The binder covers a largely helical surface of its target, a GIY-YIG nuclease family protein from an unclassified Streptomyces. A strip of leucine, phenylalanine and methionine side chains runs along this surface, bordered by charged residues.

Target sequence: MTVSNESRPAAVYRLYDADGALLYIGSAYDPAQRSKKHREKPWWALVARREDEWHPSREAAYVAETEAIKEKMPPGNKISGPGAVAAPAPKPKAAATPLFVLAELDAYFDQLEGEPPAIQFRKLTDLMEAMEKAVHTRRKAIFQELRASGMTYREIGAAVGLSFGRVRQILAEELEPPSDTEESE

Starting minibinder, 66 residues: MKFEEFFEFLKDRGYSPLEILKSMVALYLILAAEGLSDEEEKEFRRVFMRLARELEEEERRRRRHQ

In silico complex, binder last:
């Protein structure tokens, strides 16, 4: 059980002016306390209302906040510079969003806290490798399902932000040698 | 850059490297369920392993200091 940091609910909070115009989107465990840190912003004087959307974790709230900012681009979230423009095409969601394995993750990291530094690093490396393998296996399975449903390589690539050639390569690599291994590169 | 931005988000809030690593794993798994590009996968590995290495160095230094 991680004491100081939190697998606890967090909110995406939205700040509106008196006319209902959206001024700013943020996220926090305590949106009331966190939103007051914006007091020095020029738009703070316009804030008339805050609405909070609760999510089961900080990570889920961050994802939701990012998507909401990209969609709405409130003036309080704008910065100079390029912004988030190179977003790929929407990704297919062939599988339902899995429930996270938060208890297993918590237990794993609790064990890490008690380990010597070299053991921590080795276990984090093993975790990285296991996660990469699982994600790659799932990606190929999703592409296989999309192909079976009738999507072309080009349509799949557009949906996930890859060239059709890369999609074809991913689907074909595992057909030949299981040798595998973490070749990547 | 989702993972660099998330790293900075947590770092600006003062979380420890181990806490950040755990939260990054949770974010990675959420986003991977929707699908990640090759560039995003490489970004995650780079940020994650950099922080893991910094944690190892920091812990070794702390033990030697004490």
């Amino acid at each position: 059980m991680t004491v100081s940091n939190e697998s606890r609910p967090a909110a995406v909070y939205r700040l509106y002016d008196a006319d209902g115009a959206l001024l700013y989107i943020g996220s926090a465990y305590d949106p009331a306390q966190r939103s007051k840190k914006h007091r020095e912003k020029p738009w703070w004087a316009l804030v008339a209302r805050r609405e909070d959307e609760w999510h089961p974790s900080r990570e889920a709230a961050y994802v939701a906040e990012t998507e909401a900012i990209k969609e709405k681009m409130p003036p309080g979230n704008k910065i100079s510079g390029p912004g988030a423009v190179a977003a790929p095409a929407p990704k297919p969601k062939a599988a339902a969003t899995p429930l996270f394995v938060l208890a297993e993750l918590d237990a794993y990291f609790d064990q890490l806290e008690g380990e010597p530094p070299a053991i921590q690093f080795r276990k984090l490396t093993d975790l990285m490798e296991a996660m990469e393998k699982a994600v790659h296996t799932r990606r190929k399975a999703i592409f296989q399902e999309l192909r079976a449903s009738g999507m072309t390589y080009r349509e799949i690539g557009a949906a996930v932000g890859l060239s059709f050639g890369r999609v074809r390569q991913i689907l074909a690599e595992e057909l030949e040698p299981p040798s595998d291994t973490e070749e990547s590169e | 850059m989702k993972f660099e931005e998330f790293f900075e988000f947590l770092k600006d809030r003062g979380y420890s490297p181990l806490e950040i690593l755990k939260s990054m794993v949770a974010l990675y798994l959420i986003l991977a369920a929707e699908g990640l590009s090759d560039e995003e996968e490489k970004e995650f590995r780079r940020v994650f392993m950099r922080l893991a290495r910094e944690l190892e160095e920091e812990e070794r230094r702390r033990r030697r200091h004490q």

The binder meets the strip with its second and third helices. Every structure here is computed, so each effect on binding is a prediction rather than a measurement. Each round makes a few swaps in the reference, the best design so far, and compares the result with it.

## Round 1

F48W/E59Q, both in helix 3, leaves predicted affinity about the same. The binder's F48 rests on target L124 and M128. The larger tryptophan also reaches target L127 and M131 and hydrogen-bonds to the backbone of L124, while binder Q59 adds contact with target Q120. However, the binder shifts and its K22 and R45 lose some packing, which may offset the gains. The starting design remains the reference.

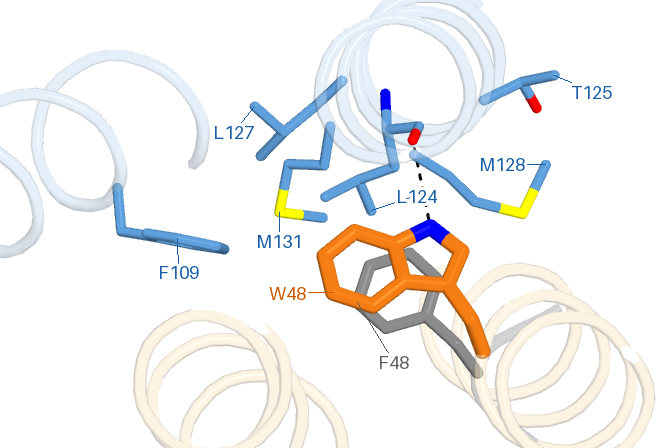
F48W beside target F109, L124, M128 and M131, with the old side chain gray, the new one orange and target residues blue. The close-ups each come from a single predicted structure, whose polar contacts are dashed; the discussion ignores those that don't recur across predictions.

## Round 2

With D38P/R53H, predicted affinity is far lower. In the reference, D38 near the start of helix 3 forms salt bridges with target R139 and R166, and binder R53 lies against target F121. The variant cannot be placed reliably on the target. Proline removes the negative charge that suits those arginines, a plausible cause, though the histidine may also contribute.

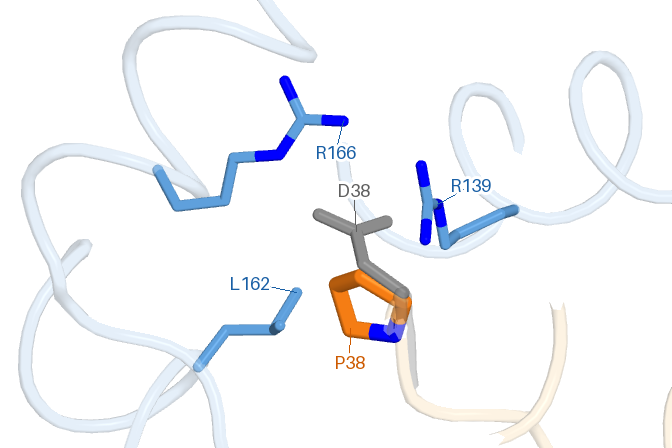
D38P laid onto the reference pose, near target R139, L162 and R166.

## Round 3

S23R/L27Y/L55Y increases predicted affinity and becomes the reference. Binder positions 23 and 27, in helix 2, have no consistent contact with the target before or after. In helix 3, L55 only grazes target Q120 and L124, whereas the longer tyrosine settles against Q120. That may explain the gain, but the swaps come together and the pose also moves, separating binder V25 from target F109.

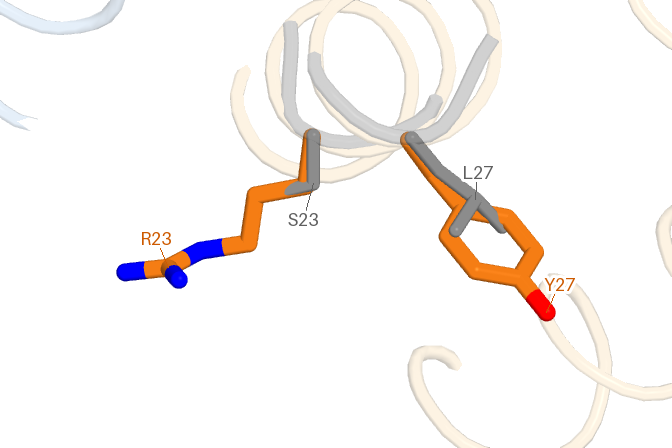
S23R and L27Y, with the old binder laid onto the new pose and no target residue close enough to draw.

## Round 4

After R13V/L21M, predicted affinity is essentially unchanged. In helix 2, methionine keeps the leucine's contact with target F109 and extends to L124. The pose shifts and helix 1 meets the target, with binder V13 against target P75, F6 against target P42, and F9 against target L23 and W43. The wider footprint brings no evident benefit, and neither swap is kept.

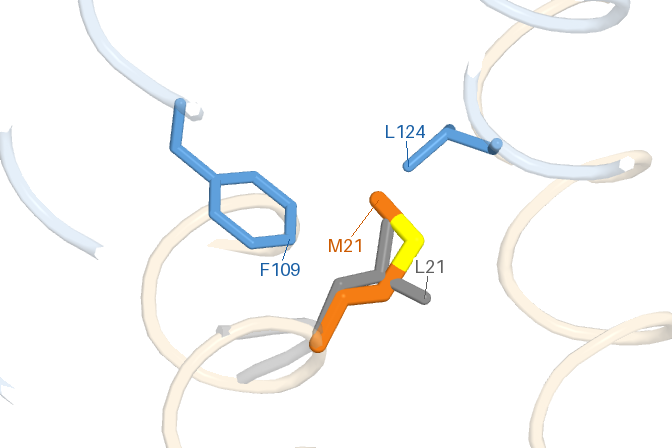
L21M by target F109 and L124, with the old binder laid onto the new pose.

## Round 5

Predicted affinity decreases sharply with K22F/A26S/R63N, and the model finds no dependable pose. Binder K22 normally lies along target L105 and F109 while pairing its charge with D106, a pairing phenylalanine cannot make. Serine puts a polar group near the target's nonpolar L102 and L105. Asparagine may be too short to reproduce the hydrogen bonds from binder R63 to the backbone of target E113 and E115. Any of these could matter.

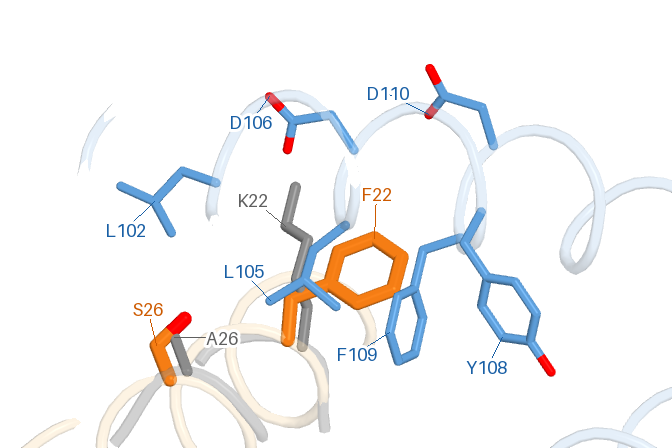
K22F and A26S laid onto the reference pose, near target L102, L105, D106 and F109.

## Round 6

L21A/R63K gives a much lower predicted affinity, with no trustworthy placement of the binder. Alanine removes most of the side chain that binder L21 presses against target F109. Lysine keeps the charge of binder R63 but lacks its branched, hydrogen-bonding tip. Lost hydrophobic packing is a reasonable suspect, although this pair cannot separate the effects.

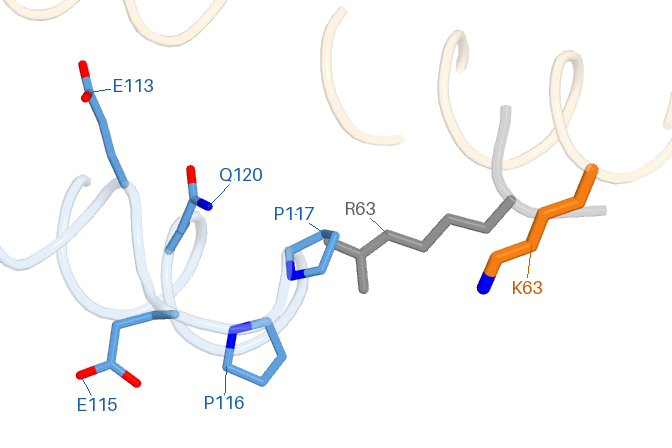
R63K beside target E113, E115, P116, P117 and Q120.

## Round 7

For Y28N/R45I, predicted affinity is far lower. In the reference, the ring of Y28 in helix 2 covers target M131 and V135, while R45 in helix 3 lies over target M128 and forms a salt bridge with E132. The variant's pose is too uncertain to read, but giving up both a broad ring and a complementary charge probably undermines the middle of the interface.

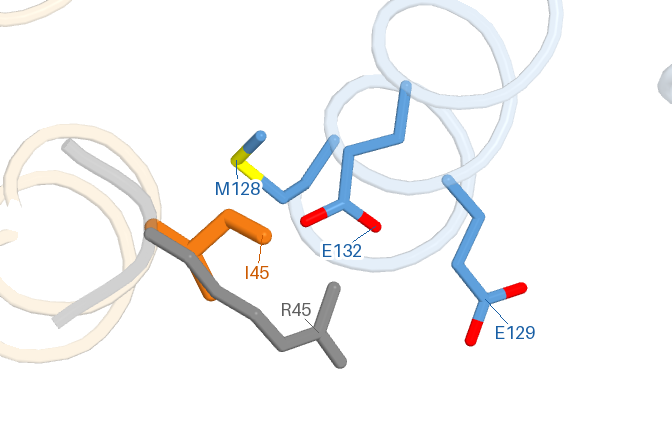
R45I laid onto the reference pose, by target M128, E129 and E132.

## Round 8

R45K/R63V holds predicted affinity roughly level, so the reference stays. Lysine preserves both the packing against target M128 and the salt bridge with E132, suggesting that either long, positive side chain can serve. Valine still touches target P117 but gives up the arginine's backbone hydrogen bonds. Those bonds appear dispensable here, though new contacts in the shifted pose, including a hydrogen bond from binder Y55 to target Q120, may compensate.

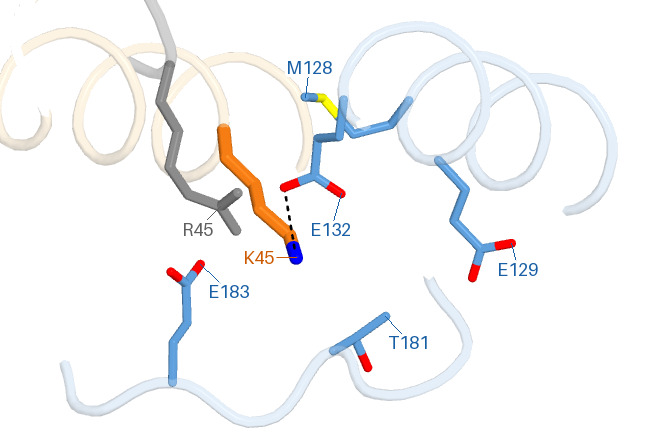
R45K with target M128, E129 and E132 nearby.

## Round 9

D12T/F48M causes a large decrease in predicted affinity and leaves the binding pose unresolved. Binder D12, in helix 1, has no lasting target contact, whereas F48 sits on target L124 and M128. Suspicion therefore falls on F48M, since flexible methionine may fill that space less well than a flat ring. An effect of threonine on helix 1 cannot be excluded.

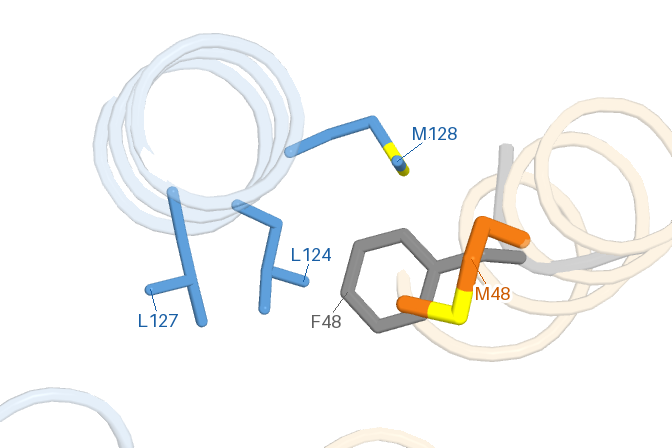
F48M laid onto the reference pose, against target L124, L127 and M128.

## Round 10

Predicted affinity stays about where it was with D12S/L18R. Binder position 12 remains uninvolved. In helix 2, R18 retains the leucine's packing with target F109 and E113, adds salt bridges to D106, D110 and E113, and hydrogen-bonds to the backbone of D106. Arginine suits this acidic patch, but the shifted pose brings binder E19 near the like charge of target D106 and parts binder F44 from target M131. These costs may cancel the benefit, and the pair is not kept.

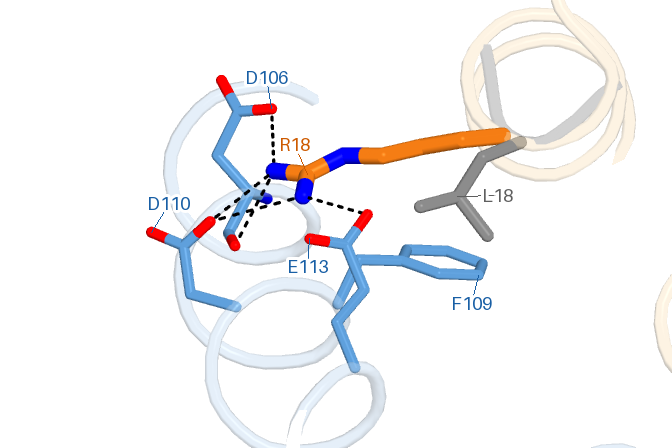
L18R among target D106, F109, D110 and E113, with the old binder laid onto the new pose.

## Round 11

K11Q/R60W makes no appreciable difference to predicted affinity. Binder position 11, in helix 1, has no regular partner in either form. Late in helix 3, tryptophan leans on target P117 just as arginine does. Although the pose moves, the large ring finds nothing further to hold, and the reference stands.

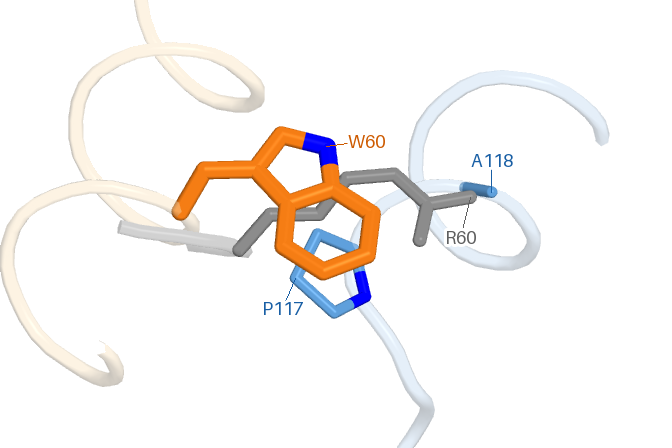
R60W next to target P117 and A118.

## Round 12

With L18F/F44P, predicted affinity decreases steeply, and no convincing complex emerges. Binder F44 lies against target M128 and M131 from within helix 3. Proline removes that ring and cannot donate the backbone hydrogen bond a helix needs, making it the likelier cause. The effect of phenylalanine at binder position 18, near target F109 and E113, cannot be judged separately.

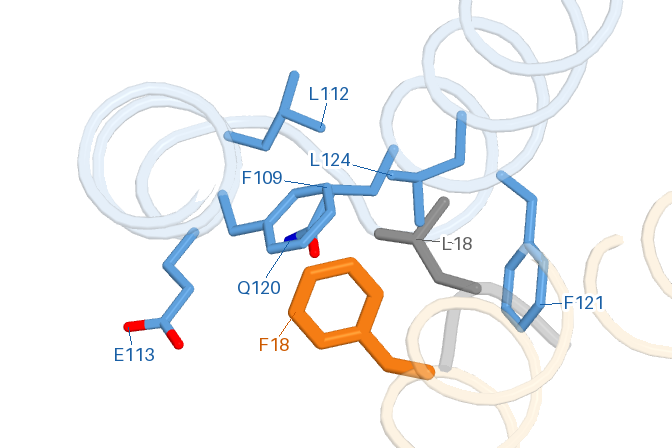
L18F near target F109, L112, E113 and L124.

## Round 13

The L21F/E59N variant has lower predicted affinity. Binder F21 reaches target L124 as well as F109, and N59 trades packing against target P117 for a hydrogen bond to Q120. As the pose adjusts, binder K22 and F48 gain contacts while L29 loses its contact with target M131. These changes do not clearly explain the decrease.

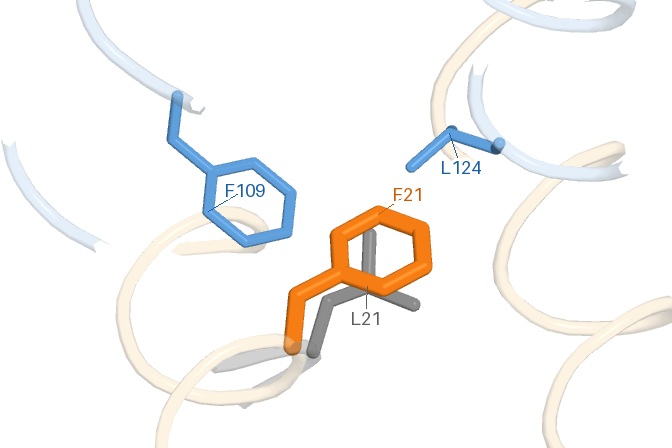
L21F by target F109 and L124, with the old binder laid onto the new pose.

## Round 14

Predicted affinity is higher with L18R/E41I, and both swaps enter the reference. Binder R18 again forms salt bridges with target D106, D110 and E113. In helix 3, E41 hardly reaches target V135, but isoleucine fits against both V135 and E132 and removes a negative charge near that glutamate. The shifted pose adds a backbone hydrogen bond from binder L36 to target R139, and more packing for binder F48 and Y55. Because L18R brought no gain alongside D12S, E41I seems important, alone or together with the arginine.

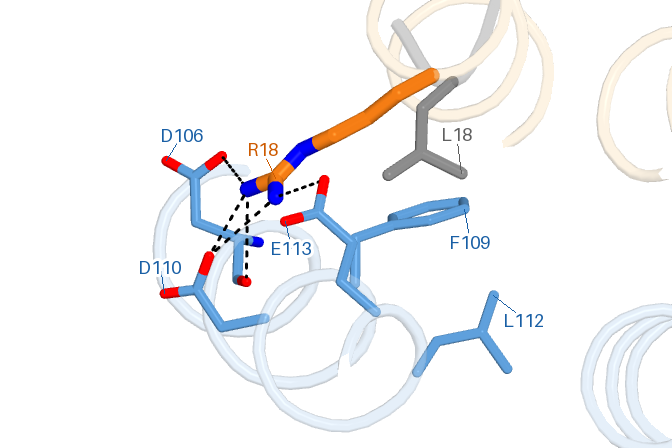
L18R facing target D106, F109, D110, L112 and E113.

## Round 15

R23E/A26M/A52W greatly decreases predicted affinity, and the binder's position becomes uncertain. In helix 3, the small A52 already touches target F121 and L124, so tryptophan probably has too little room. Methionine also adds bulk near target L102 and L105, and R23E reverses a charge at a position without a stable target partner. Crowding is plausible, but no swap is tested alone.

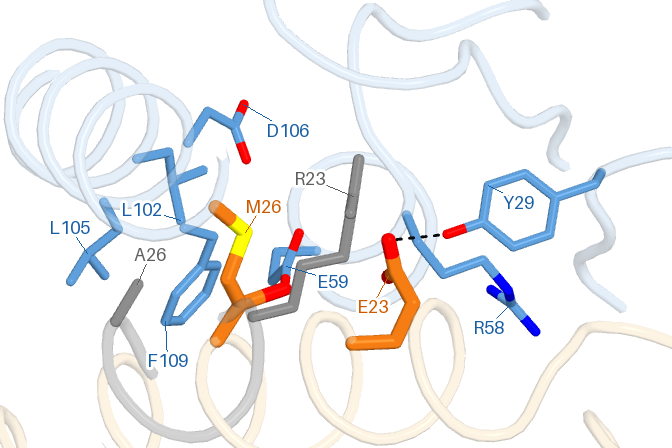
A26M and R23E, with target residues including R58, E59, L102, L105 and D106.

## Round 16

Y28E/R53E/R63N leaves predicted affinity much lower, without a reliable pose to inspect. In the reference, binder Y28 covers target M128, M131 and V135, and binder R53 lies along target F121. Glutamates put negative charges against these nonpolar surfaces, where shedding water is likely to be costly. Shortening binder R63 may add to the loss.

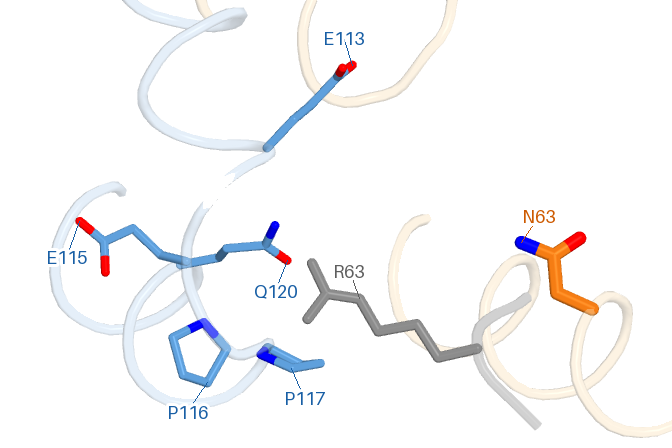
R63N laid onto the reference pose, near target E113, E115 and P117.

## Round 17

With Y28F/F48W/R63A, predicted affinity decreases. Binder W48 makes the same contacts as in round 1, but F28 lacks the tyrosine's contact with target M128, and A63 no longer holds target E113, E115 or P117. Binder I41 also slips away from target V135. Since F48W and a valine at binder position 63 were each tolerated in earlier pairs, the decrease may reflect the missing tyrosine hydroxyl, the smaller alanine, or the losses combined.

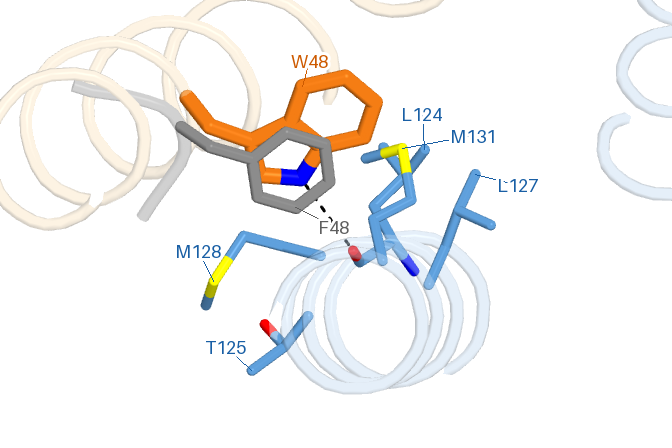
F48W against target L124, T125, L127, M128 and M131.

## Round 18

A26V/A33E, both in helix 2, increases predicted affinity and gives the new reference. Each alanine only brushes the target. In the adjusted pose, binder V26 reaches the hydrophobic side chain of target L102, and binder E33 lies along target R138 and forms a salt bridge with it. Each swap matches its neighbor's chemistry, so either or both may account for the gain.

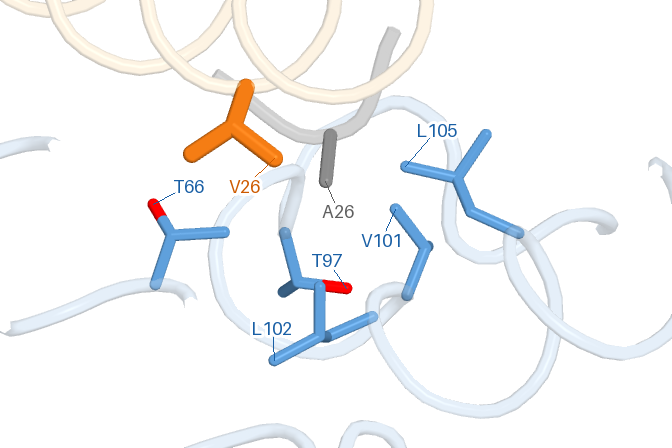
A26V near target V101, L102 and L105.

## What the target wants

The best design overall comes from round 18 and carries L18R/S23R/A26V/L27Y/A33E/E41I/L55Y. Its predicted affinity is far higher than that of the starting design, and its interface is modeled with confidence.

Final sequence: MKFEEFFEFLKDRGYSPREILKRMVVYYLILAEEGLSDEEIKEFRRVFMRLAREYEEEERRRRRHQ

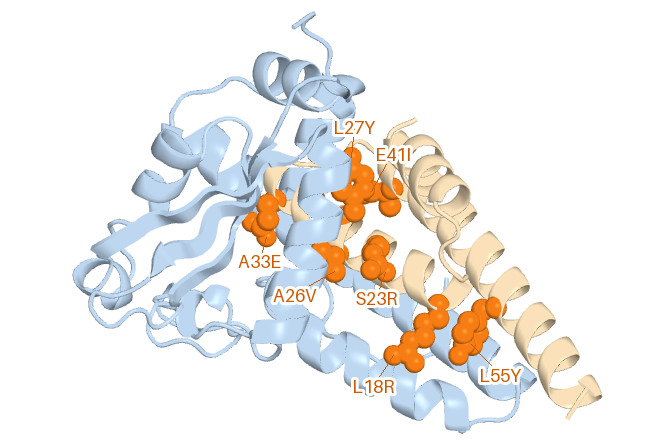
The final complex, with the target pale blue, the binder pale orange and side chains that differ from the start as orange spheres.

The predictions favor a hydrophobic center spread across helices 2 and 3. Binder L21, V25, Y28, F44, F48 and M49 cover the target strip that includes F109, L124, M128, M131 and V135. Aromatic rings appear to suit binder positions 28, 44 and 48, leucine suits 21, and a small side chain suits 52.

Around that center, they favor complementary charges: binder R18 and K22 at the acidic patch around target D106, arginine or lysine at 45 opposite target E132, E33 opposite target R138, and D38 opposite target R139 and R166. Every improving round also turns a marginal contact into a steady one, as with binder Y55, I41, V26 and E33, though always in company with another swap.

The predictions disfavor combinations that put proline in helix 3, shrink the central hydrophobic residues or make them polar, crowd binder position 52, or remove established salt bridges. Extra contacts alone often leave predicted affinity no higher, so a swap is best judged by what happens across the whole interface.